Scientist: The target is diphthine synthase (DPH5) from Nitrososphaerota.

Target sequence: MHFTESDAINVLTKCLDKPSDNSSKIKNISVQMIEKYVPMVRKALEDIRPLYNDSKEFQEVFENAELYINDAENFLKQGKDETAVLSIGYADGLVDALRIAKGIDPKM

Starting minibinder: NELEELVEELEELLENDELSEKMKEIVEKVIKLLKEADNASKEEQINILRQMRKYIFEAFFEFIKNSGDEDGLEVLVILFIIYYYMTEEIFQ

This is the structural model for those sequences.
């Protein structure tokens, strides 16, 4: 089932087209926490990449993870904190899936 | 504290008629796990965190199935934030 990548891209693209995240419902979102997590996920993705150098079937997963990491940074600059959390959380999940496929424990 | 406030928001969302029943089931399971974590050993907290990650991905797939509904978005964001806080507390 390839449901996760294509469908997730379509849904996240729709979130990008929504009006600005002016909601303050998530008042306790720490910009510092998100800023800390983005480089951690980026490093984790780069650390796992060499294990997939000869695996063309996973290149789209790496491309999508990179896209969501970069998008999270852009969402933070735009003040779209909720969307940034979603984007980086999904990228983190893709990195964990890549780790699990190689028998590496999740970041825990 | 911040984690308690997030749990209260999740509990309020359970009363939302627009949230799918599957998403409500996931939220209820996460709330139960969080309450079990209050007095859990570090080993138990790590296991709870693994179970939460599983439910967070179930919530993400449900959010996708519901075409990115706004109420599901709010749930998913809160779940990821709770996950961040627990990860920080356990692994410092």
């Amino acid at each position: 089932m390839h449901f996760t990548e294509s469908d997730a891209i379509n849904v996240l693209t729709k979130c990008l087209d929504k009006p600005s995240d002016n909601s303050s419902k998530i008042k306790n979102i720490s910009v510092q926490m998100i800023e800390k997590y983005v480089p951690m996920v980026r490093k984790a993705l780069e650390d796992i990449r060499p294990l997939y150098n000869d695996s063309k079937e996973f290149q789209e997963v790496f491309e999508n993870a990179e896209l969501y990491i970069n998008d999270a940074e852009n969402f933070l600059k735009q003040g779209k904190d909720e969307t940034a959390v979603l984007s980086i959380g999904y990228a983190d999940g893709l990195v964990d899936a890549l780790r699990i496929a190689k028998g590496i424990d999740p970041k825990m | 504290n911040e984690l308690e406030e997030l749990v209260e928001e999740l509990e309020e969302l359970l009363e939302n008629d627009e949230l799918s029943e599957k998403m409500k089931e996931i939220v209820e399971k996460v709330i139960k796990l969080l309450k079990e974590a209050d007095n859990a050993s570090k080993e138990e907290q790590i296991n709870i965190l693994r179970q939460m990650r599983k439910y967070i991905f179930e919530a993400f797939f449900e959010f996708i199935k519901n075409s990115g509904d706004e109420d599901g978005l709010e749930v998913l964001v809160i779940l990821f934030i709770i996950y961040y806080y627990m990860t920080e507390e356990i692994f410092q």

Colleague: The structures and binding effects here are all model predictions, so experiments might show something different.

Scientist: With E9W and E74Y, would the binder hold the target more firmly?

Colleague: No, less firmly, by prediction. Binder E9, in helix 1, only grazes target K25, and binder E74, in helix 4, has no lasting partner. With both acids turned into bulky aromatics, the design cannot be placed reliably, so contacts offer no explanation. The starting design remains the baseline.

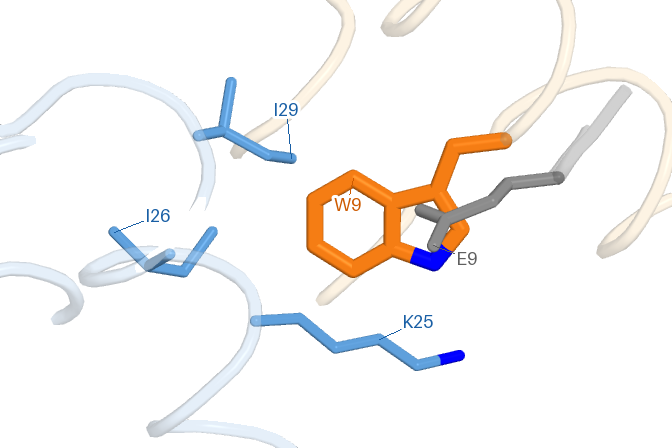
E9W near target K25, I26 and I29, with the old side chain gray, the new one orange and target residues blue. The close-ups each come from a single predicted structure, whose polar contacts are dashed; only those that persist from model to model count as bonds in the text.

Scientist: Tell me plainly whether E5F with F57N helps or harms.

Colleague: Neither, really, in the prediction. In binder helix 1, F5 reaches target K25 and I26, where the glutamate had no regular contact. In helix 3, N57 gives up the ring's contact with target G93. Gain and loss may cancel, and neither mutation is kept.

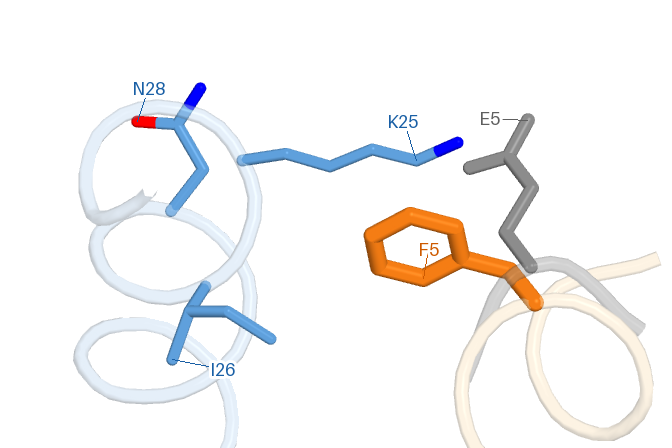
E5F with target K25, I26 and N28.

Scientist: Up, down or flat: binding after E74K?

Colleague: Flat, as computed. This reverses a helix 4 charge that has no consistent partner on the target. The resulting pose is too uncertain to interpret, and the baseline stands.

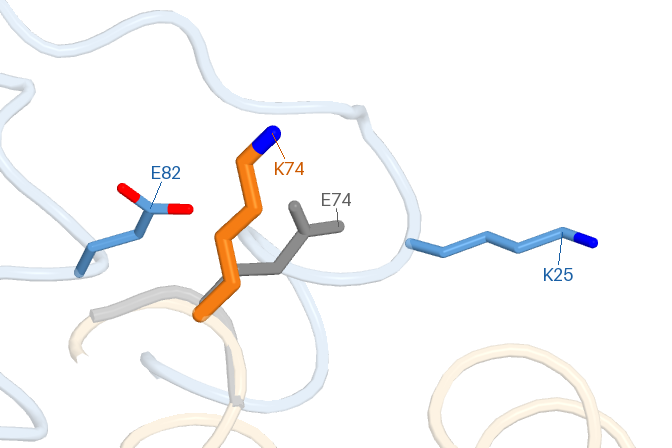
E74K with target K25 and E82.

Scientist: Would K65P and Y83H give a firmer hold?

Colleague: Yes, a much firmer one is predicted, and this becomes the baseline. Binder K65, in the loop after helix 3, lay against target F3, and binder Y83, in helix 4, against target K107. Neither replacement keeps a contact, but the binder shifts. Its E5 forms a salt bridge with target K25, its R50 meets target P106, and its R53 meets target G93 while losing a hydrogen bond to the target's D92 backbone. Proline may stiffen the loop, though neither mutation can be credited alone.

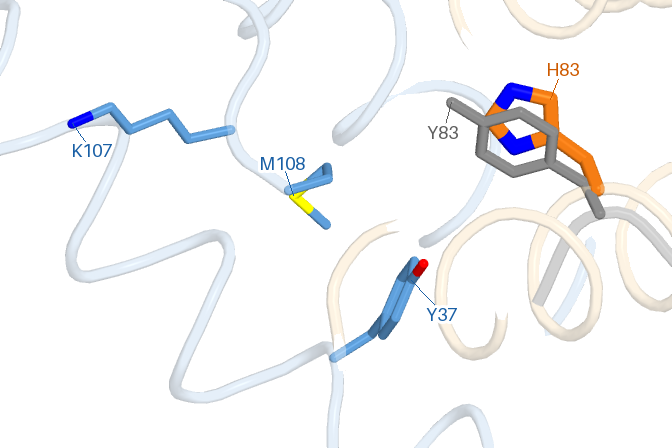
Y83H with target Y37, K107 and M108.

Scientist: Do F60V and L76N help or harm?

Colleague: They harm predicted binding badly. Binder F60, in helix 3, rests against target L12 and Y90, and binder L76, in helix 4, against target L86. Shrinking one and making the other polar probably undermines this hydrophobic patch, though no trustworthy pose emerges. Both are dropped.

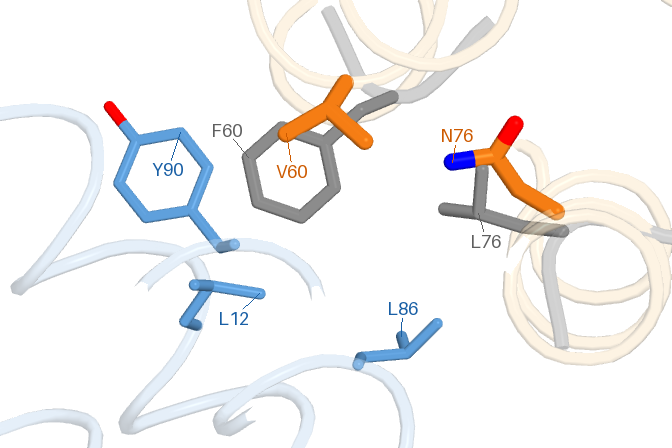
F60V and L76N laid onto the baseline's pose, with target L12, L86 and Y90.

Scientist: Which way does binding go after R53K with E74K?

Colleague: Far down, in the model, so the baseline stays. In binder helix 3, K53 keeps the salt bridges to target D92 and D96 and adds a hydrogen bond to the target's M108 backbone. However, it loses arginine's close fit against those acids and target G93. Binder K74 merely brushes target E82. Since E74K alone was neutral on the starting design, I suspect R53K: charge may not be enough without arginine's broad, flat tip.

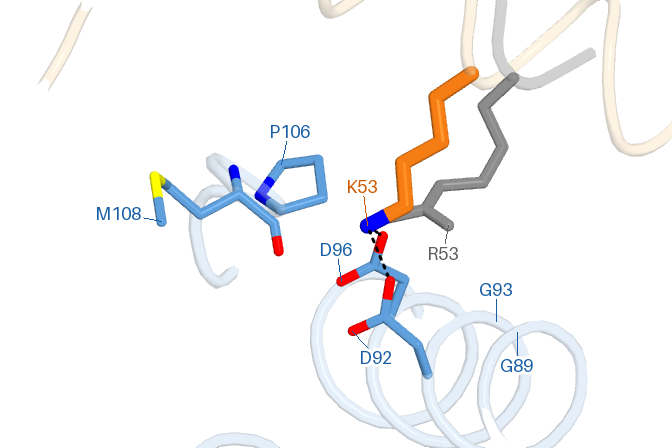
R53K with target D92, G93, D96 and M108.

Scientist: Would the binder grip more tightly with F60L and Y84H?

Colleague: No, the predicted grip is far looser. Binder L60 keeps target Y90 but loses target L12. In binder helix 4, H84 touches target M33 and Y37 as the tyrosine did, and adds a hydrogen bond to Y37. That bond may not make up for smaller side chains at both sites. Neither is retained.

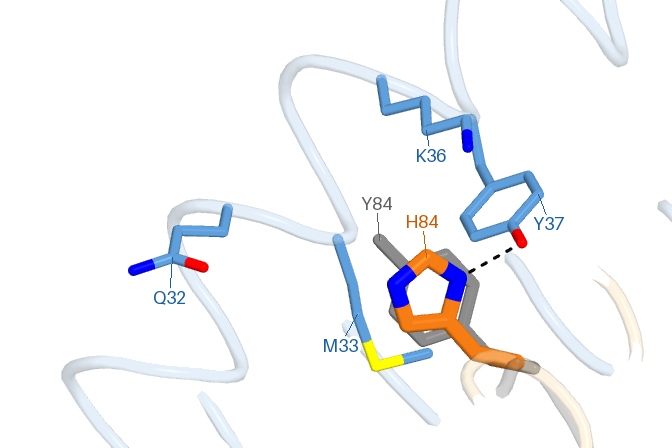
Y84H with target Q32, M33, K36 and Y37.

Scientist: Is the pair F60M and F80Y a help or a harm?

Colleague: A large harm, the prediction says, and we discard it. Binder M60 keeps target Y90 and trades target L12 for V11. In binder helix 4, Y80 lies against target L86 and G89 just as the phenylalanine did. Methionine may fill its site less well, or the added hydroxyl may be costly to bury. Every design replacing F60 so far falls sharply, though always with a second mutation.

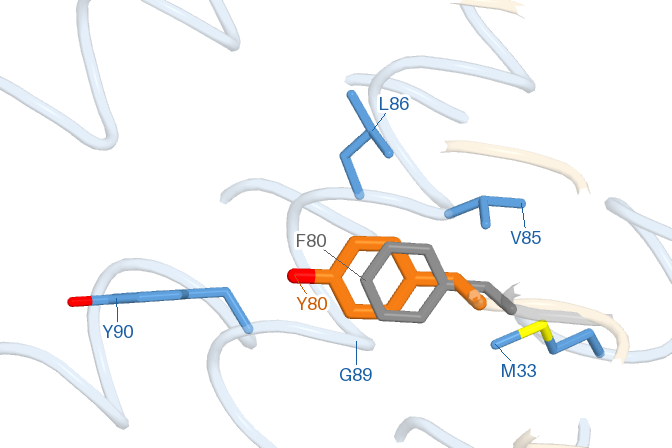
F80Y with target M33, V85, L86, G89 and Y90.

Scientist: Up, down or flat after R53W and V77I?

Colleague: Sharply down, as modelled, with no dependable pose. Tryptophan cannot reproduce binder R53's salt bridges to target D92 and D96. Binder V77, in helix 4, nestles against target E82, V85 and L86, where isoleucine might be crowded. Either could be responsible, and the baseline is unchanged.

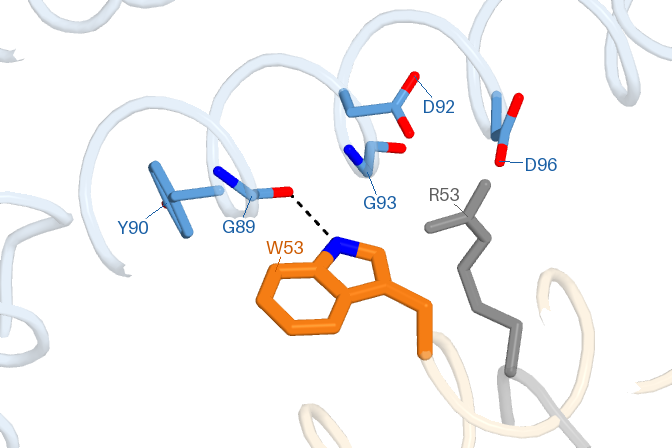
R53W with target G89, D92, G93 and D96.

Scientist: Would L13Y and I81L strengthen the hold?

Colleague: Yes, it is predicted to be stronger, and this is the new baseline. Binder position 13, in helix 1, has no regular target contact before or after. In helix 4, I81 touched target I29, while L81 also reaches target M33 and V85. Leucine's shape plausibly suits this hydrophobic surface, although L13Y could contribute indirectly. Binder E2 also meets target I29, and binder E74 comes near the like-charged target E82.

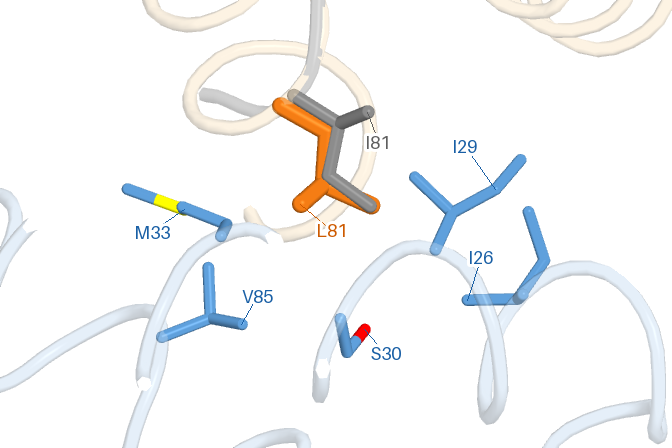
I81L with target I29, M33 and V85.

Scientist: Plainly, do E70A and E88L help or harm?

Colleague: They do considerable harm to computed binding and are left out. Both sit in binder helix 4. Position 70 only skims target K18 as either residue. Binder E88 has a salt bridge with target K36, which leucine exchanges for contact with target M40. Losing that charge pair seems the likelier cause.

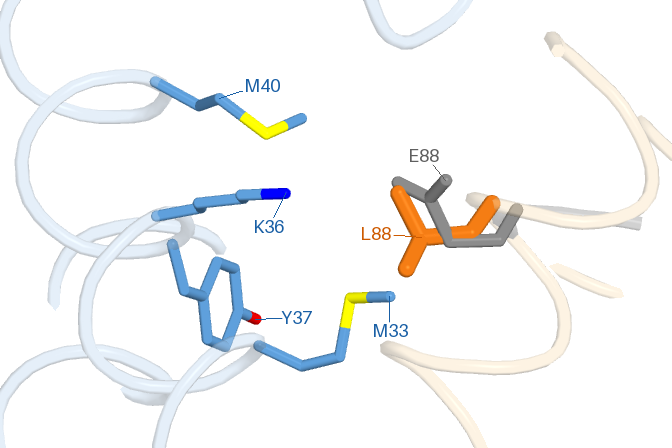
E88L with target M33, K36, Y37 and M40.

Scientist: Does binding rise, fall or stay level with L6G and F61G?

Colleague: It is predicted to fall steeply, so we keep the baseline. Binder L6, in helix 1, touches target I29, and binder F61, in helix 3, touches target M1. Glycine removes both side chains and tends to destabilize helices. Either effect could matter, but the pose is too uncertain to tell.

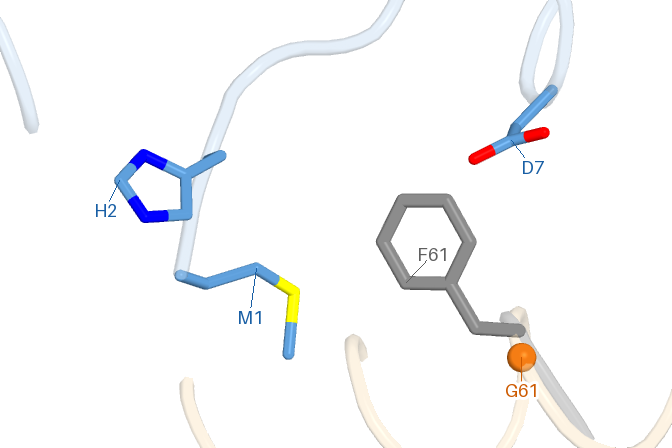
F61G laid onto the baseline's pose, with target M1, H2 and D7.

Scientist: With Y84E and F91W, would the binder hang on more firmly?

Colleague: No, about as firmly as before, by prediction, but in a different pose. Binder position 84 leaves target M33 and Y37, and as glutamate it forms a salt bridge with target K36 while sitting near the target's own E5. At the end of binder helix 4, W91 loses phenylalanine's contacts with target P106, K107 and M108. This says little about what the baseline's pose tolerates, and neither mutation is adopted.

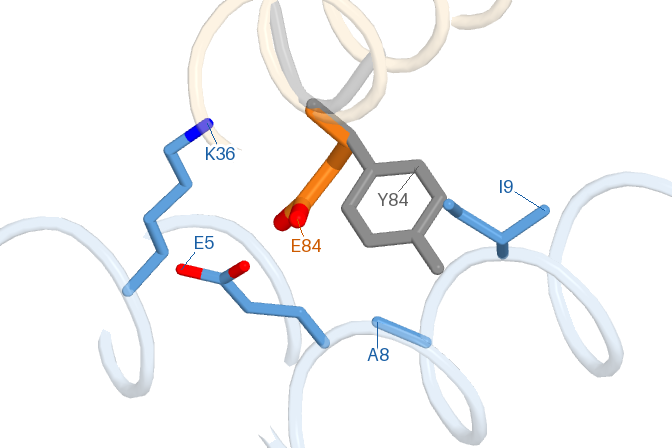
Y84E with target E5, A8, I9 and K36, the old binder laid onto the new pose.

Scientist: Does G72E help or harm?

Colleague: It helps predicted binding and joins the baseline. Neither residue at this spot in binder helix 4 engages the target, so the effect is presumably indirect, perhaps because glutamate favors a helix more than glycine does. The pose shifts: binder F57 gains target D92 and D96, and binder F60 gains target G89. Meanwhile binder I46 leaves target P106, and binder R50 leaves target D96 and I100.

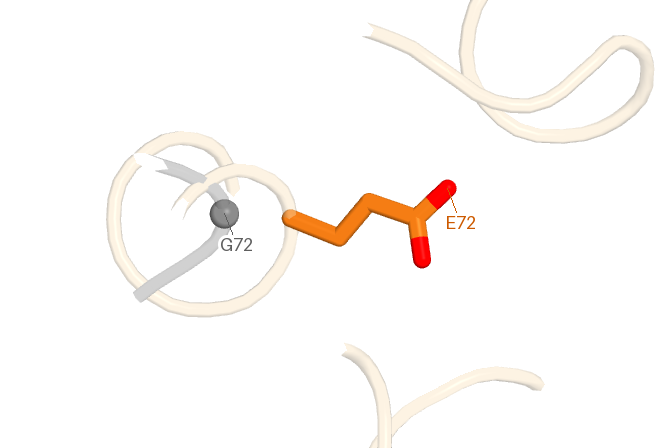
G72E, with no target residue close enough to be drawn.

Scientist: Up, down or flat for P65A with L73R?

Colleague: Down, according to the model. The binder's loop proline now touches target Y90, and alanine loses that contact. In binder helix 4, L73 lay against target C15, whereas R73 forms salt bridges with target D21 and E82, hydrogen-bonds to target T83 and touches target L86. But the binder shifts, breaking the bridge between its E5 and target K25. The new polar contacts apparently don't repay the losses, and the baseline stays.

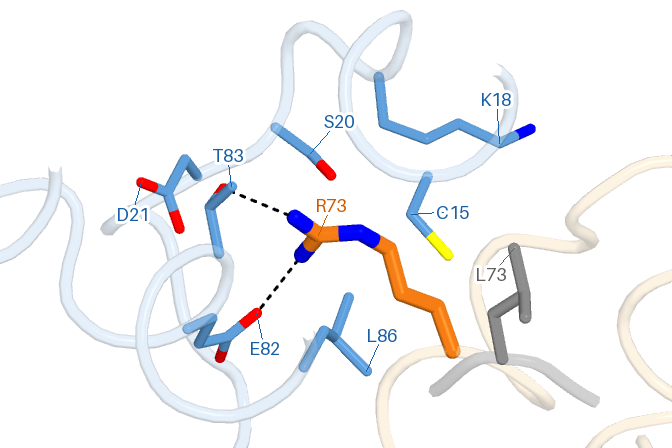
L73R with target C15, D21, E82, T83 and L86.

Scientist: Would E70G make the hold firmer?

Colleague: No, a far weaker hold is expected, so it is set aside. In this baseline, binder E70 forms a salt bridge with target K18. Glycine removes it and may loosen helix 4. The pose moves too, separating binder E5 from target K25 and binder F57 from target D92.

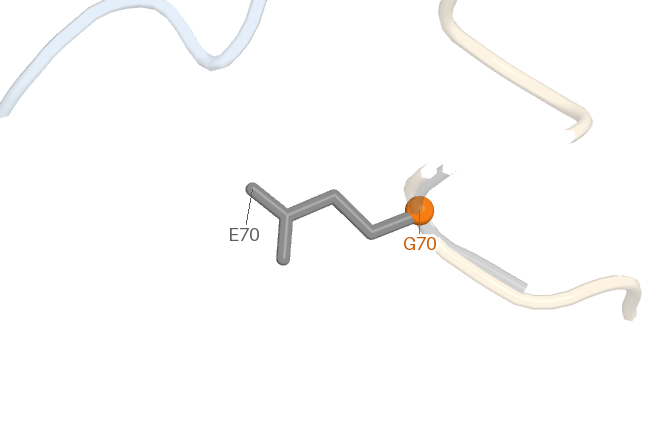
E70G, the old binder laid onto the new pose, with no target residue close enough to be drawn.

Scientist: Tell me whether R50M with F57R helps or harms.

Colleague: It harms modelled binding greatly, and neither mutation stays. In binder helix 3, R50 has only a glancing contact with target M108, which methionine loses. Binder F57 covers target D92, G93 and D96, while R57 pairs with D92 alone, in a different pose. A flat ring may suit the surface left open by the target's glycine, although F57N with E5F was tolerated before the ring made these wider contacts.

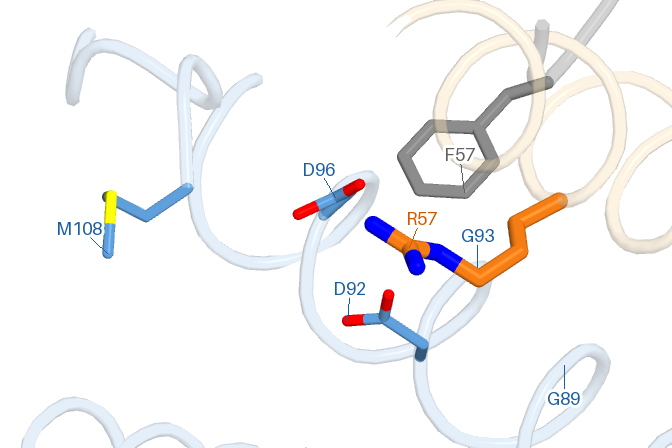
F57R with target G89, D92, G93 and D96.

Scientist: And binding after E88L alone: up, down or flat?

Colleague: A long way down in the prediction, with no reliable pose. Leucine cannot replace binder E88's salt bridge to target K36. With no second mutation involved, this supports the earlier suspicion that the acid matters. E88 stays.

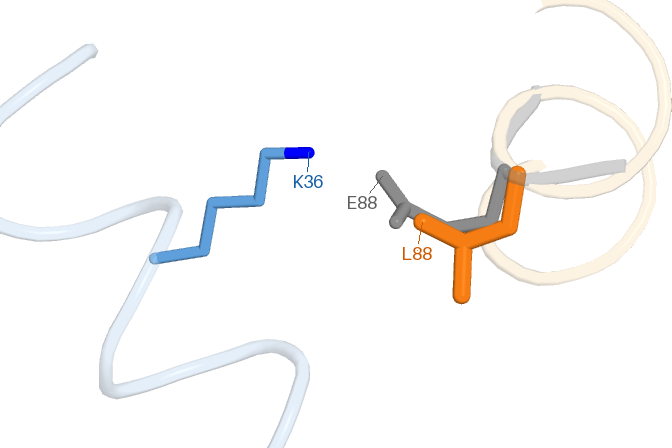
E88L laid onto the baseline's pose, with target K36.

Scientist: Would Y84K and E88T give a tighter hold?

Colleague: No, a much looser one is predicted. Binder Y84 spans target I29, Q32, M33 and Y37, but lysine keeps only M33 and Y37. Binder T88 loses the bridge to target K36, again consistent with a need for the acid. Binder E5 also parts from target K25. The baseline stands.

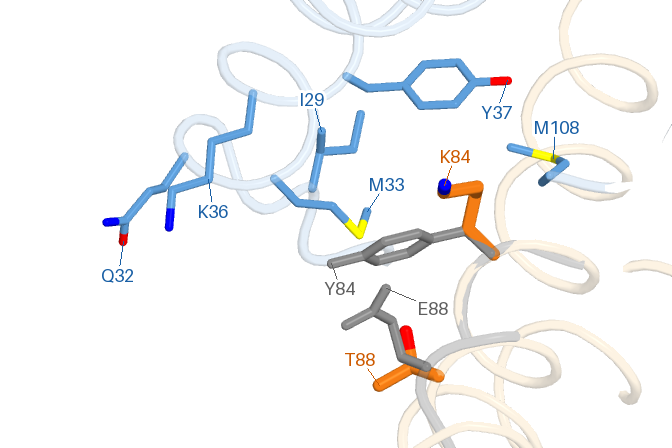
Y84K and E88T with target I29, Q32, M33, K36 and Y37.

Scientist: Which design comes out best overall?

Colleague: The one carrying L13Y, K65P, G72E, I81L and Y83H. It is predicted to bind far better than the starting design, and its interface is modelled with confidence.

Final sequence: NELEELVEELEEYLENDELSEKMKEIVEKVIKLLKEADNASKEEQINILRQMRKYIFEAFFEFIPNSGDEDELEVLVILFLIHYYMTEEIFQ

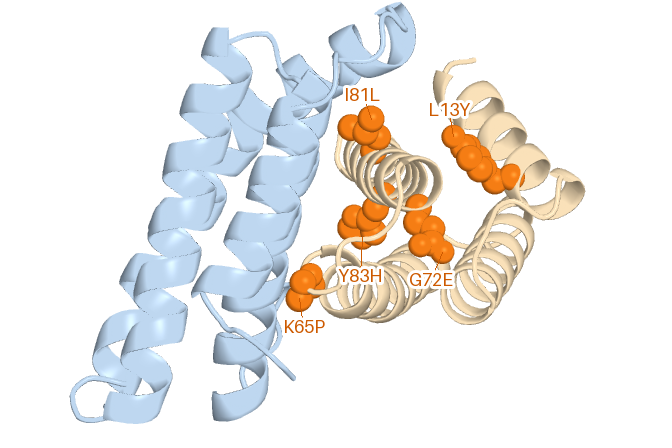
The whole final complex, with the target pale blue, the binder pale orange and side chains that differ from the start as orange spheres.

Scientist: So what does this target want from a binder?

Colleague: The predictions favor a broad hydrophobic face on binder helices 3 and 4. Binder F57, F60, F61 and F80 lay aromatic rings along the target helix bearing G89, Y90 and G93. Binder I64, L76 and V77 gather around target L86, while binder L81 and Y84 cover target I29 and M33.

Around that face, they favor matched charges: binder R53 against target D92 and D96, and binder glutamates at 5, 70 and 88 against target K25, K18 and K36 respectively. Single mutations support E70 and E88 directly, whereas most other preferences rest on paired mutations. The models also favor glutamate over glycine at binder position 72, away from the contacts, and P65 together with H83.

They argue against putting glycine in the helices, shrinking the central hydrophobic side chains, removing those charge pairs, or giving up close packing just to gain a salt bridge or hydrogen bond.